Tuning a minibinder against a MarR family regulator

How do you cover a protein surface where greasy and aromatic side chains lie close to charged ones and to glutamines? Burying nonpolar groups is usually favorable, but any polar group buried along with them needs a partner to replace the water it loses. That is the problem posed by this DNA-binding MarR family transcriptional regulator from Novispirillum itersonii. All the structures and binding outcomes here come from computation, not from experiment.

Target sequence: MTAPPSPELSPDPQTPPPAPYASPCTCFQVRRAARIITGRYDAALAPLGLRITQFSVLAHLVQQPVPLTALAEMLVMDRTTLTRTLKPMLAAGWVTTEADPTDRRIKRAQLTETGLALFEQAVPLWRDTQRAVKDHLGRDFVRDLHDRLTTVWETLSAAP

Starting binder, 64 residues: MTEEEKLRLAKEILDEAKRIFTERYGVEDPDMFQIHKIVMQAFEERGGDLDDYPELLIYIRRVR

Co-folded model of the target and the binder:
């Protein structure tokens, strides 16, 4: 008497199985997750000609002008990356840069009326995407993910 | 919430955050750059959904 064979997961050559292991590299895993998530927000904002990184810039400028050094720090960008991010936004007239009235060596980024109107249009698209991501992953999972990412930032930013 | 209710909530949160910041750091009339984290915390403590936080920023700007 033979036991029935166990059902075997046969790989479909046109649909490869999920890759449970691509790399033990923590950096790779974080970057892969970031690329997938970024793509969802960029797709949602694309009808406005806006990318998620630019949405983040607008959000940080809504309340007041921000010195470029502070803006780079808030966005966790080096100065070169911030300059590249701002260039198309300046050309589109969403933001301006001005000398700080109290210290002319300091330049501040500032939201224009056009940039504010764009941000107001973008908010519901961002919110719908945020909620969809939470629905797909689970709200508790996303909360835990945010907490763990905060721990990564706090721990590794403080390390020598 | 109605438009008027959102404006009222934004005003309350902004005023609360300014009081907390001033008490903790001794700075009168702090700007939003200085109190941003306190604003977010105050909103969440009142049962606010942080998915609505970018909208709150719009209303805070309007009442400033």
């Amino acid at each position: 008497m033979t036991a029935p064979p166990s059902p075997e997961l046969s790989p479909d050559p046109q649909t490869p199985p999920p890759a449970p292991y691509a790399s033990p590299c923590t950096c790779f895993q974080v970057r892969r997750a970031a690329r997938i998530i970024t793509g969802r927000y960029d797709a949602a904002l694309a009808p406005l000609g806006l990318r998620i990184t630019q949405f983040s810039v607008l959000a940080h400028l809504v309340q007041q002008p921000v010195p470029l050094t502070a803006l780079a720090e808030m966005l966790v960008m080096d100065r070169t990356t911030l300059t590249r991010t701002l260039k198309p936004m300046l050309a589109a007239g969403w933001v301006t840069t001005e000398a700080d009235p109290t210290d002319r060596r300091i330049k501040r980024a500032q939201l224009t009326e056009t940039g504010l109107a764009l941000f107001e249009q973008a908010v519901p698209l961002w919110r719908d995407t945020q909620r969809a991501v939470k629905d797909h992953l689970g709200r508790d999972f996303v909360r835990d993910l945010h907490d763990r990412l905060t721990t990564v930032w706090e721990t590794l930013s403080a390390a020598p | 919430m109605t438009e008027e209710e959102k404006l009222r909530l934004a005003k309350e949160i902004l005023d609360e955050a300014k009081r907390i910041f001033t008490e903790r750091y001794g700075v009168e009339d702090p700007d939003m750059f200085q109190i941003h984290k306190i604003v977010m915390q105050a909103f969440e403590e009142r049962g606010g959904d942080l998915d609505d936080y970018p909208e709150l920023l719009i209303y805070i700007r309007r009442v400033r």

Every mutation is in the binder, and each trial is compared with the baseline, meaning the best design so far.

Trial 1 is D31I/R61E, and predicted binding to the target is greatly reduced. In the baseline, loop residue Asp31 rests against target Gln64, while Arg61 in helix 3 lies on target Val62 and Leu116 and hydrogen bonds to the Val62 backbone. Glutamate is shorter and cannot donate that bond, which may matter, but the variant has no reliable modelled pose to check.

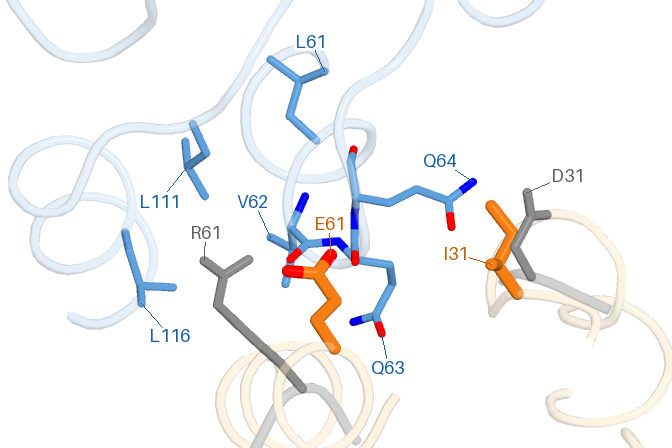
D31I/R61E laid onto the baseline pose near target Val62, Gln64 and Leu116, with old side chains gray, new ones orange and target residues blue. These views use one predicted model apiece and draw its polar contacts as dashes; some don't hold up in repeat predictions, and the text doesn't count them.

Trial 2 carries D51G/D52Q, and its predicted association is strongly disfavored relative to the baseline. Loop residue Asp51 forms salt bridges with target Arg131, Lys134 and Arg139, and Asp52 with Arg127 and Arg131. The variant cannot be placed with confidence, plausibly because both negative charges are gone from opposite a very positive patch.

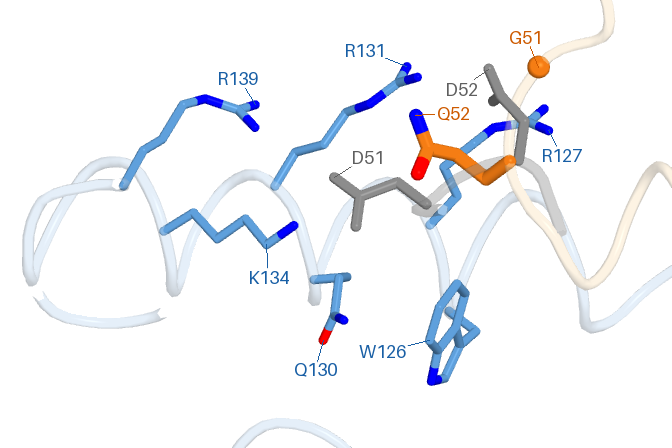
D51G/D52Q laid onto the baseline pose, facing target Arg127, Arg131, Lys134 and Arg139.

In trial 3, F33T/L50Y/I60N likely loses on binding by a wide margin. Phe33 in helix 2 sits against target Gln64 and Met74, whereas Leu50 and Ile60 only graze the target. Giving up the ring is the obvious suspect, though there are three mutations and no trustworthy pose.

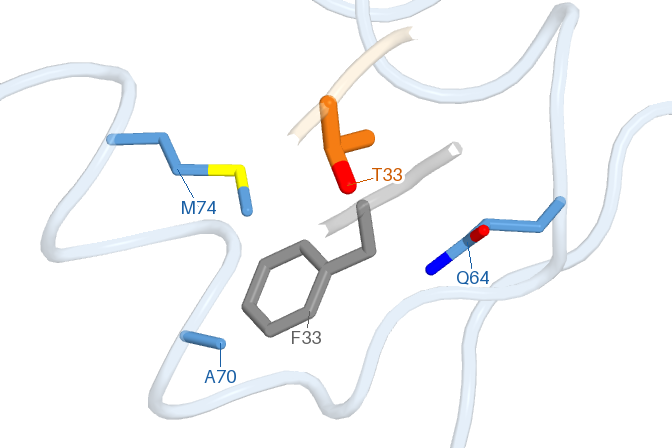
F33T with target Gln64, Ala70 and Met74.

In trial 4, D31E/P54Y makes predicted binding stronger. Pro54 in helix 3 touches target Val123 and Trp126, and tyrosine keeps those while reaching Phe55, Ala59 and Phe119. The ring appears to fill a hydrophobic pocket that proline only borders. Glu31 meanwhile hydrogen bonds to target Gln64 and forms a salt bridge with Arg108, so either mutation could contribute. Both enter the baseline.

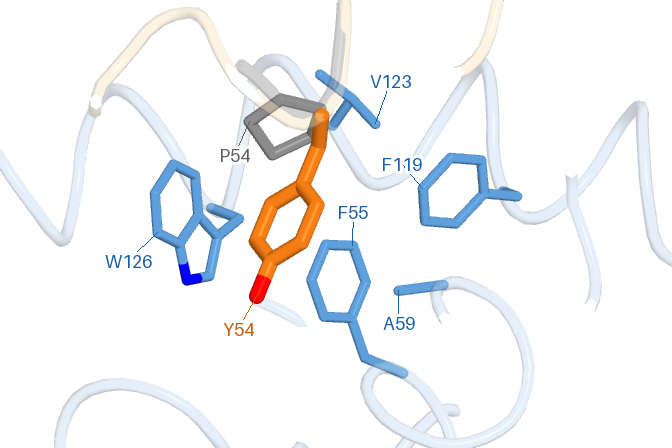
P54Y among target Phe55, Ala59, Phe119, Val123 and Trp126.

Trial 5 is E31Y/D51Q/R64H, after which predicted binding drops sharply. The mutations remove the charge that Glu31 offers target Arg108, the charge that Asp51 offers Arg131 and Lys134, and the terminal arginine that hydrogen bonds to the target's Gln63 backbone. No dependable pose emerges to tell these losses apart.

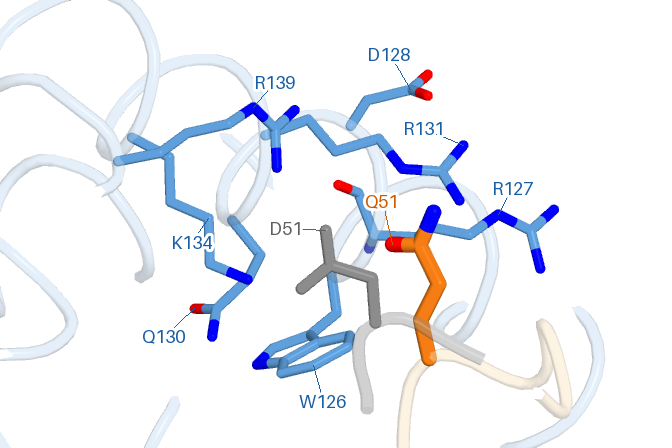
D51Q laid onto the baseline pose near target Arg131 and Lys134.

Trial 6 carries M32Q/A42L, and its predicted association is on par with the baseline. Gln32 in helix 2 does what methionine does, lying against target Gln63 and Gln64 and making a backbone hydrogen bond to the latter. Position 42 has no lasting target contact as either residue. The pair is not kept.

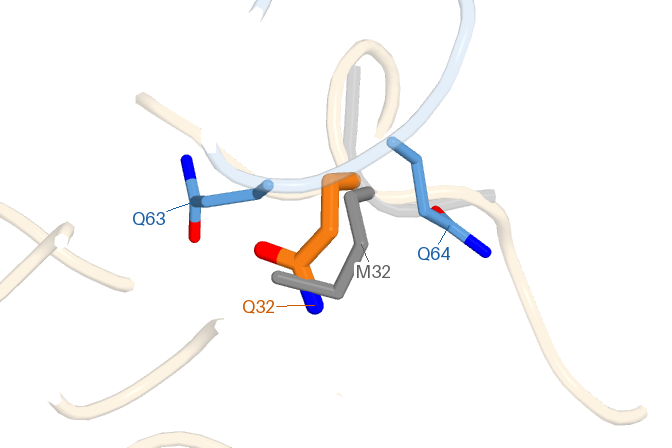
M32Q beside target Gln63 and Gln64.

In trial 7, D49G/D51N/R64E likely loses heavily to the baseline. Gly49 gives up a salt bridge with target Arg131, and Asn51 merely touches Arg127 instead of pairing with Arg131 and Lys134. The binder's Asp52 also loses Arg131, and its Glu64 only brushes target Gln63. Asparagine is about the size of aspartate, which suggests that shape alone is not enough in this loop.

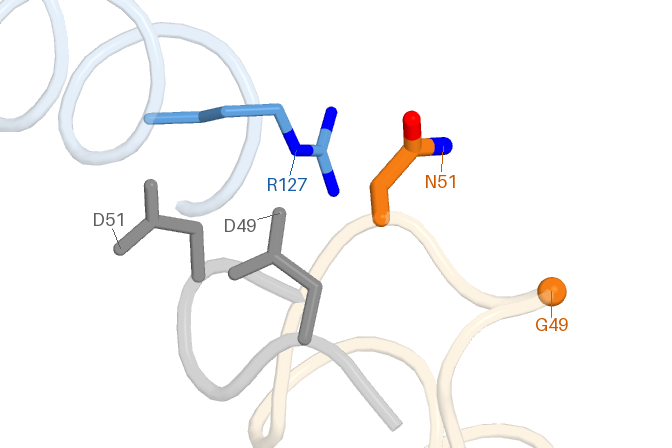
D49G/D51N near target Arg127, with the old binder laid onto the new pose.

In trial 8, D52H/I60Y makes modelled binding much weaker. His52 still touches target Arg127, but the salt bridges to Arg127 and Arg131 disappear, as expected for a mostly neutral side chain. Tyr60, despite its size, makes less contact with target Gln63 than isoleucine does.

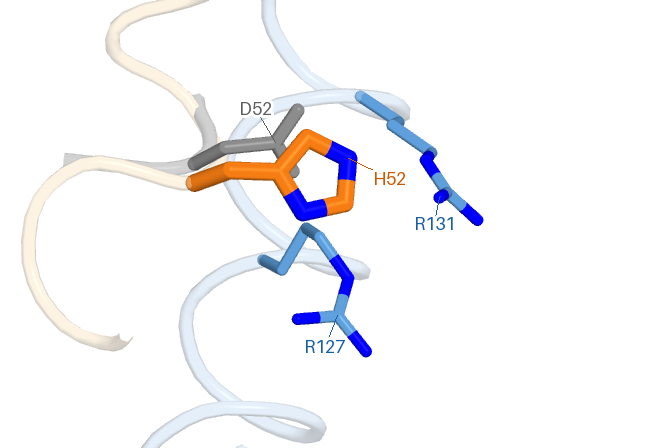
D52H with target Arg127 and Arg131.

Trial 9 is E31D/H36N/R64Q, and predicted binding improves. Asp31 drops the salt bridge to target Arg108 but hydrogen bonds to and rests on Gln64. Asn36 gives up histidine's contact with target Met74, and the binder's new Gln64 hydrogen bonds to target Gln63. Elsewhere, the binder's Phe33 trades target Pro67 and Ala70 for His60 and Gln64, and its Asp49 gains a salt bridge with Arg139. The benefit may lie in this resettling, with no single mutation clearly responsible. All three are carried forward.

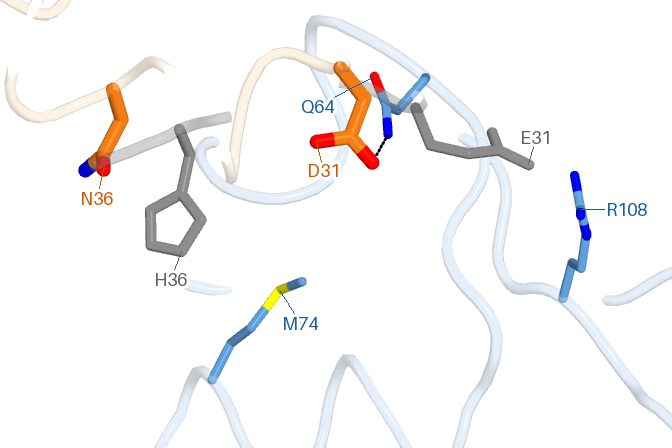
E31D/H36N with target Gln64, Met74 and Arg108.

Trial 10 carries F33W/R61Q, and its predicted association is disfavored. Trp33 keeps target Gln64, Val66 and Met74 but exchanges His60 for Pro67. Gln61 retains contact with target Val62 while losing Leu116 and the hydrogen bond to the Val62 backbone. Glutamine may be too short for arginine's job, and the bigger ring evidently does not make up for anything lost.

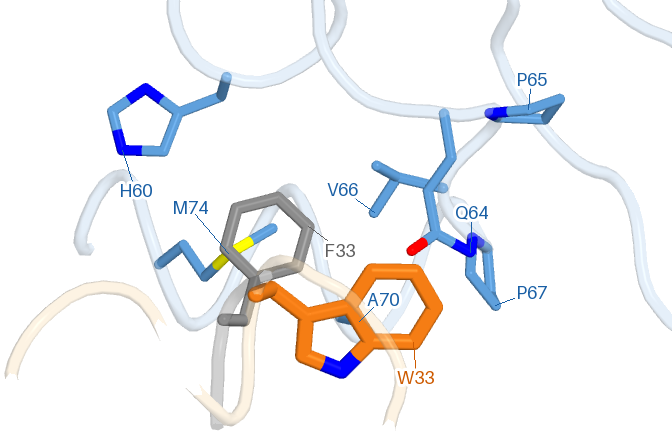
F33W with target His60, Gln64, Val66, Pro67 and Met74.

In trial 11, M32Q/A42L returns and likely beats the current baseline on binding. Here Met32 touches only target Gln63, and Gln32 restores the backbone hydrogen bond to target Gln64. Leu42 still makes no steady contact. Around target Gln63, the binder's Asn36 gains a hydrogen bond and Phe33 and Leu57 gain packing, while hydrogen bonds from its Leu57 backbone and Gln64 go. The same pair ties in trial 6, so its value seems to depend on the surrounding residues. Both mutations are kept.

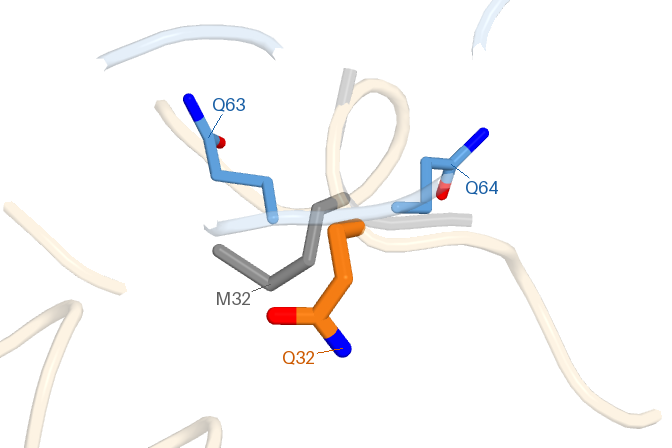
M32Q next to target Gln63 and Gln64.

In trial 12, D51S/R61I makes predicted binding far weaker. Ser51 touches target Gln130 and hydrogen bonds to Lys134, probably a poor substitute for salt bridges with Arg131 and Lys134. Ile61 lies against target Val62 and Gln63, but it cannot make arginine's hydrogen bonds to the Leu61 and Val62 backbone, and it misses Leu116.

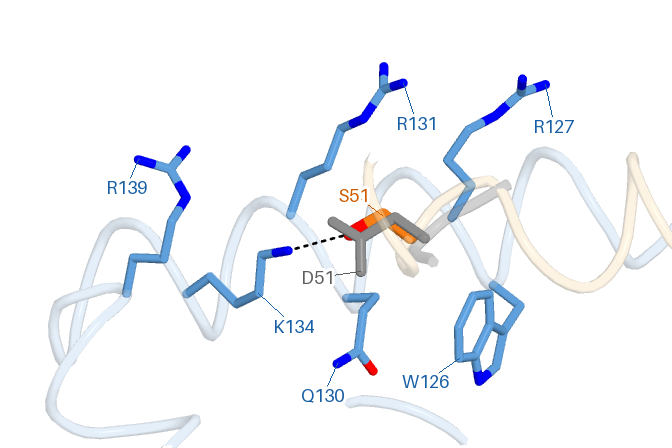
D51S facing target Gln130, Arg131 and Lys134.

Trial 13 is Y54A/E55A, and predicted binding is greatly reduced. Ala54 falls back to target Val123 and Trp126, the same partners proline has, leaving Phe55, Ala59 and Phe119 behind. The binder's Glu55 only skims the target in this baseline, so the emptied pocket is the likelier cause, in line with trial 4.

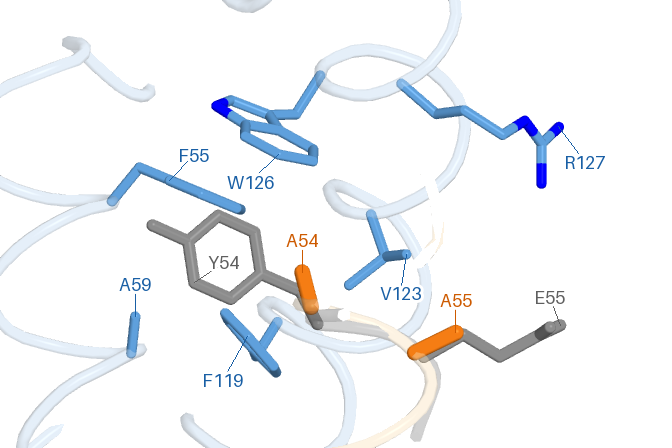
Y54A/E55A with target Phe55, Ala59, Phe119, Val123, Trp126 and Arg127.

Trial 14 carries F33Y/D52R, and its predicted association is heavily disfavored. Arg52 puts a positive charge next to target Arg127 and Arg131, replacing attraction with presumed repulsion. Tyr33 keeps target Val66 and Met74 but moves from His60, Gln63 and Gln64 toward Pro67 and Ala70. The charge reversal could be enough by itself, so this says little about the added hydroxyl.

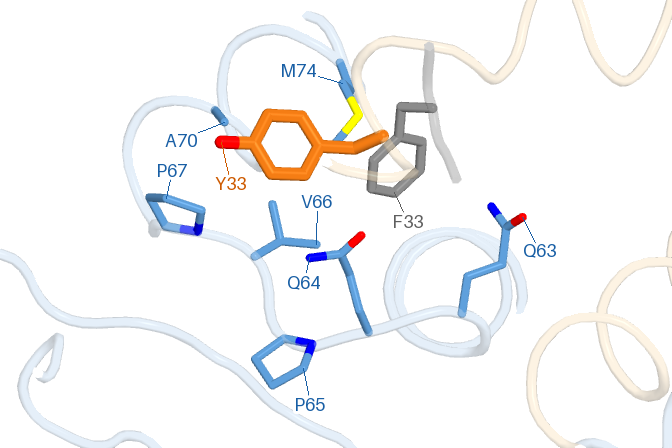
F33Y with target Gln63, Gln64, Val66, Pro67, Ala70 and Met74.

In trial 15, L50K/Y53H/L57A likely loses badly on binding. Lys50 and His53 give up faint contacts with target Trp126 and Gln63, respectively. Ala57 makes a backbone hydrogen bond to target Gln63 but lacks leucine's packing against Val62 and Gln63. The binder's Phe33 and Asn36 also lose touch with Gln63, so the damage seems to spread to helix 2.

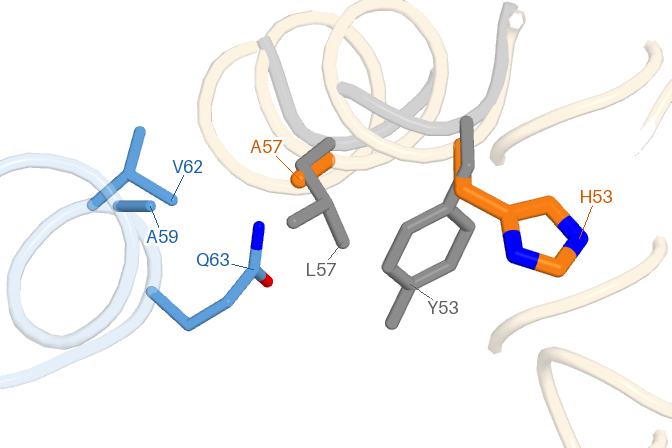
Y53H/L57A with target Ala59, Val62 and Gln63.

In trial 16, F33V/D51E/I58Y makes computed binding much weaker. Valine removes the ring at 33, glutamate moves the charge at 51 farther out, and tyrosine adds bulk where Ile58 fits against target Phe119, Glu120 and Val123. There is no credible pose, so whether glutamate alone could stand in for Asp51 remains open.

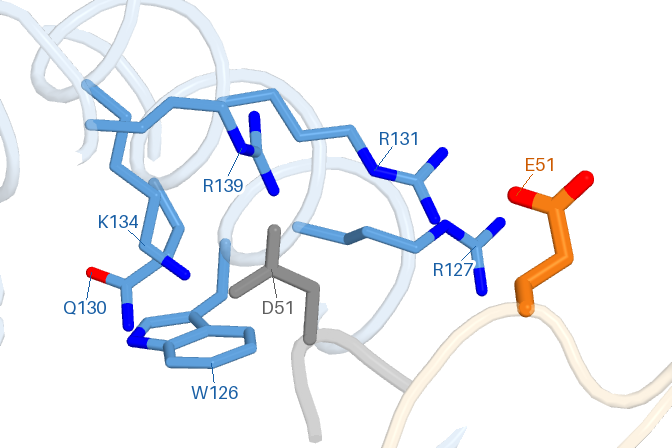
D51E laid onto the baseline pose near target Arg131 and Lys134.

Trial 17 is D51W/D52S, and predicted binding falls steeply. Trp51 finds no stable partner, and Ser52 just touches target Arg127, so neither keeps a salt bridge. The binder's Glu55 picks up Arg127, apparently without compensating, while its distant Asp31 lets go of target Gln64. As in trial 2, only these two aspartates change, which points firmly at the pair.

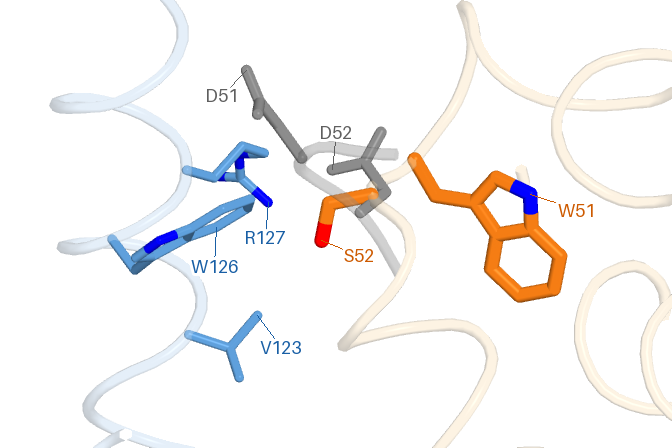
D51W/D52S near target Trp126 and Arg127, with the old binder laid onto the new pose.

Trial 18 carries Q32M/E55Q, and its predicted association is disfavored relative to the baseline. Met32 keeps target Gln63 but loses the backbone hydrogen bond to Gln64, and much of the rearrangement from trial 11 reverses, including the hydrogen bond from the binder's Asn36. That argues for glutamine at 32 in this setting, although Gln55, still marginal at the interface, also removes a charge near target Arg127.

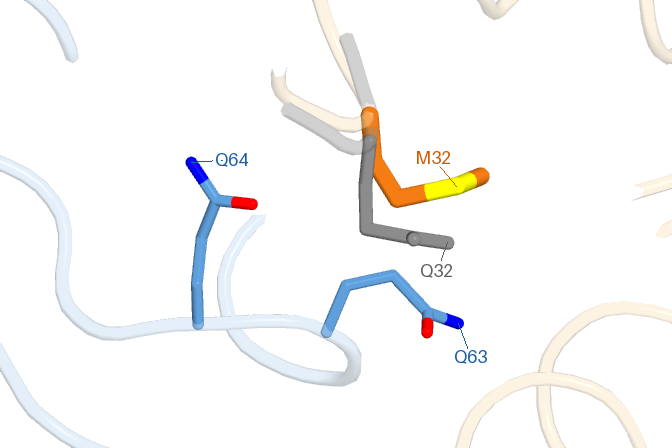
Q32M beside target Gln63 and Gln64.

The best design is therefore the one from trial 11, which is predicted to bind far better than the start. Its net changes are M32Q/H36N/A42L/P54Y/R64Q, with position 31 back at aspartate.

Final binder: MTEEEKLRLAKEILDEAKRIFTERYGVEDPDQFQINKIVMQLFEERGGDLDDYYELLIYIRRVQ

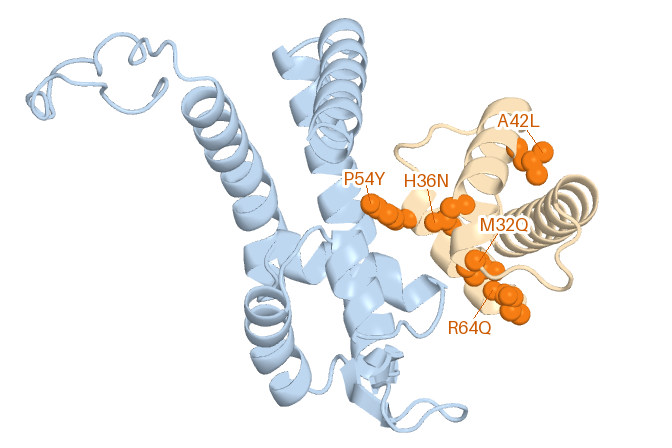
The final complex, with the target pale blue, the binder pale orange and side chains that differ from the start as orange spheres.

So what does this target want? The predictions favor aspartates at binder positions 51 and 52, facing target Arg127, Arg131 and Lys134. Every variant that replaces either is predicted to do far worse, though none does so as a lone mutation. Next to them, they favor a large aromatic, tyrosine here, at 54 in the pocket formed by target Phe55, Ala59, Phe119, Val123 and Trp126. Leu57 and Ile58 extend that packing, Arg61 donates hydrogen bonds to the target's Leu61 and Val62 backbone, and Arg62, never varied, pairs with target Glu120.

Around target Gln63 and Gln64, the predictions favor polar binder residues, Asp31, Gln32 and Asn36, alongside Phe33, whose ring reaches target His60, Val66 and Met74. These polar choices seem to depend on one another more than on any one bond. On the same computed evidence, avoid neutral or positive side chains at 51 and 52, small ones at 54 and 57, and shorter replacements for Arg61, and be wary of changing the ring at 33.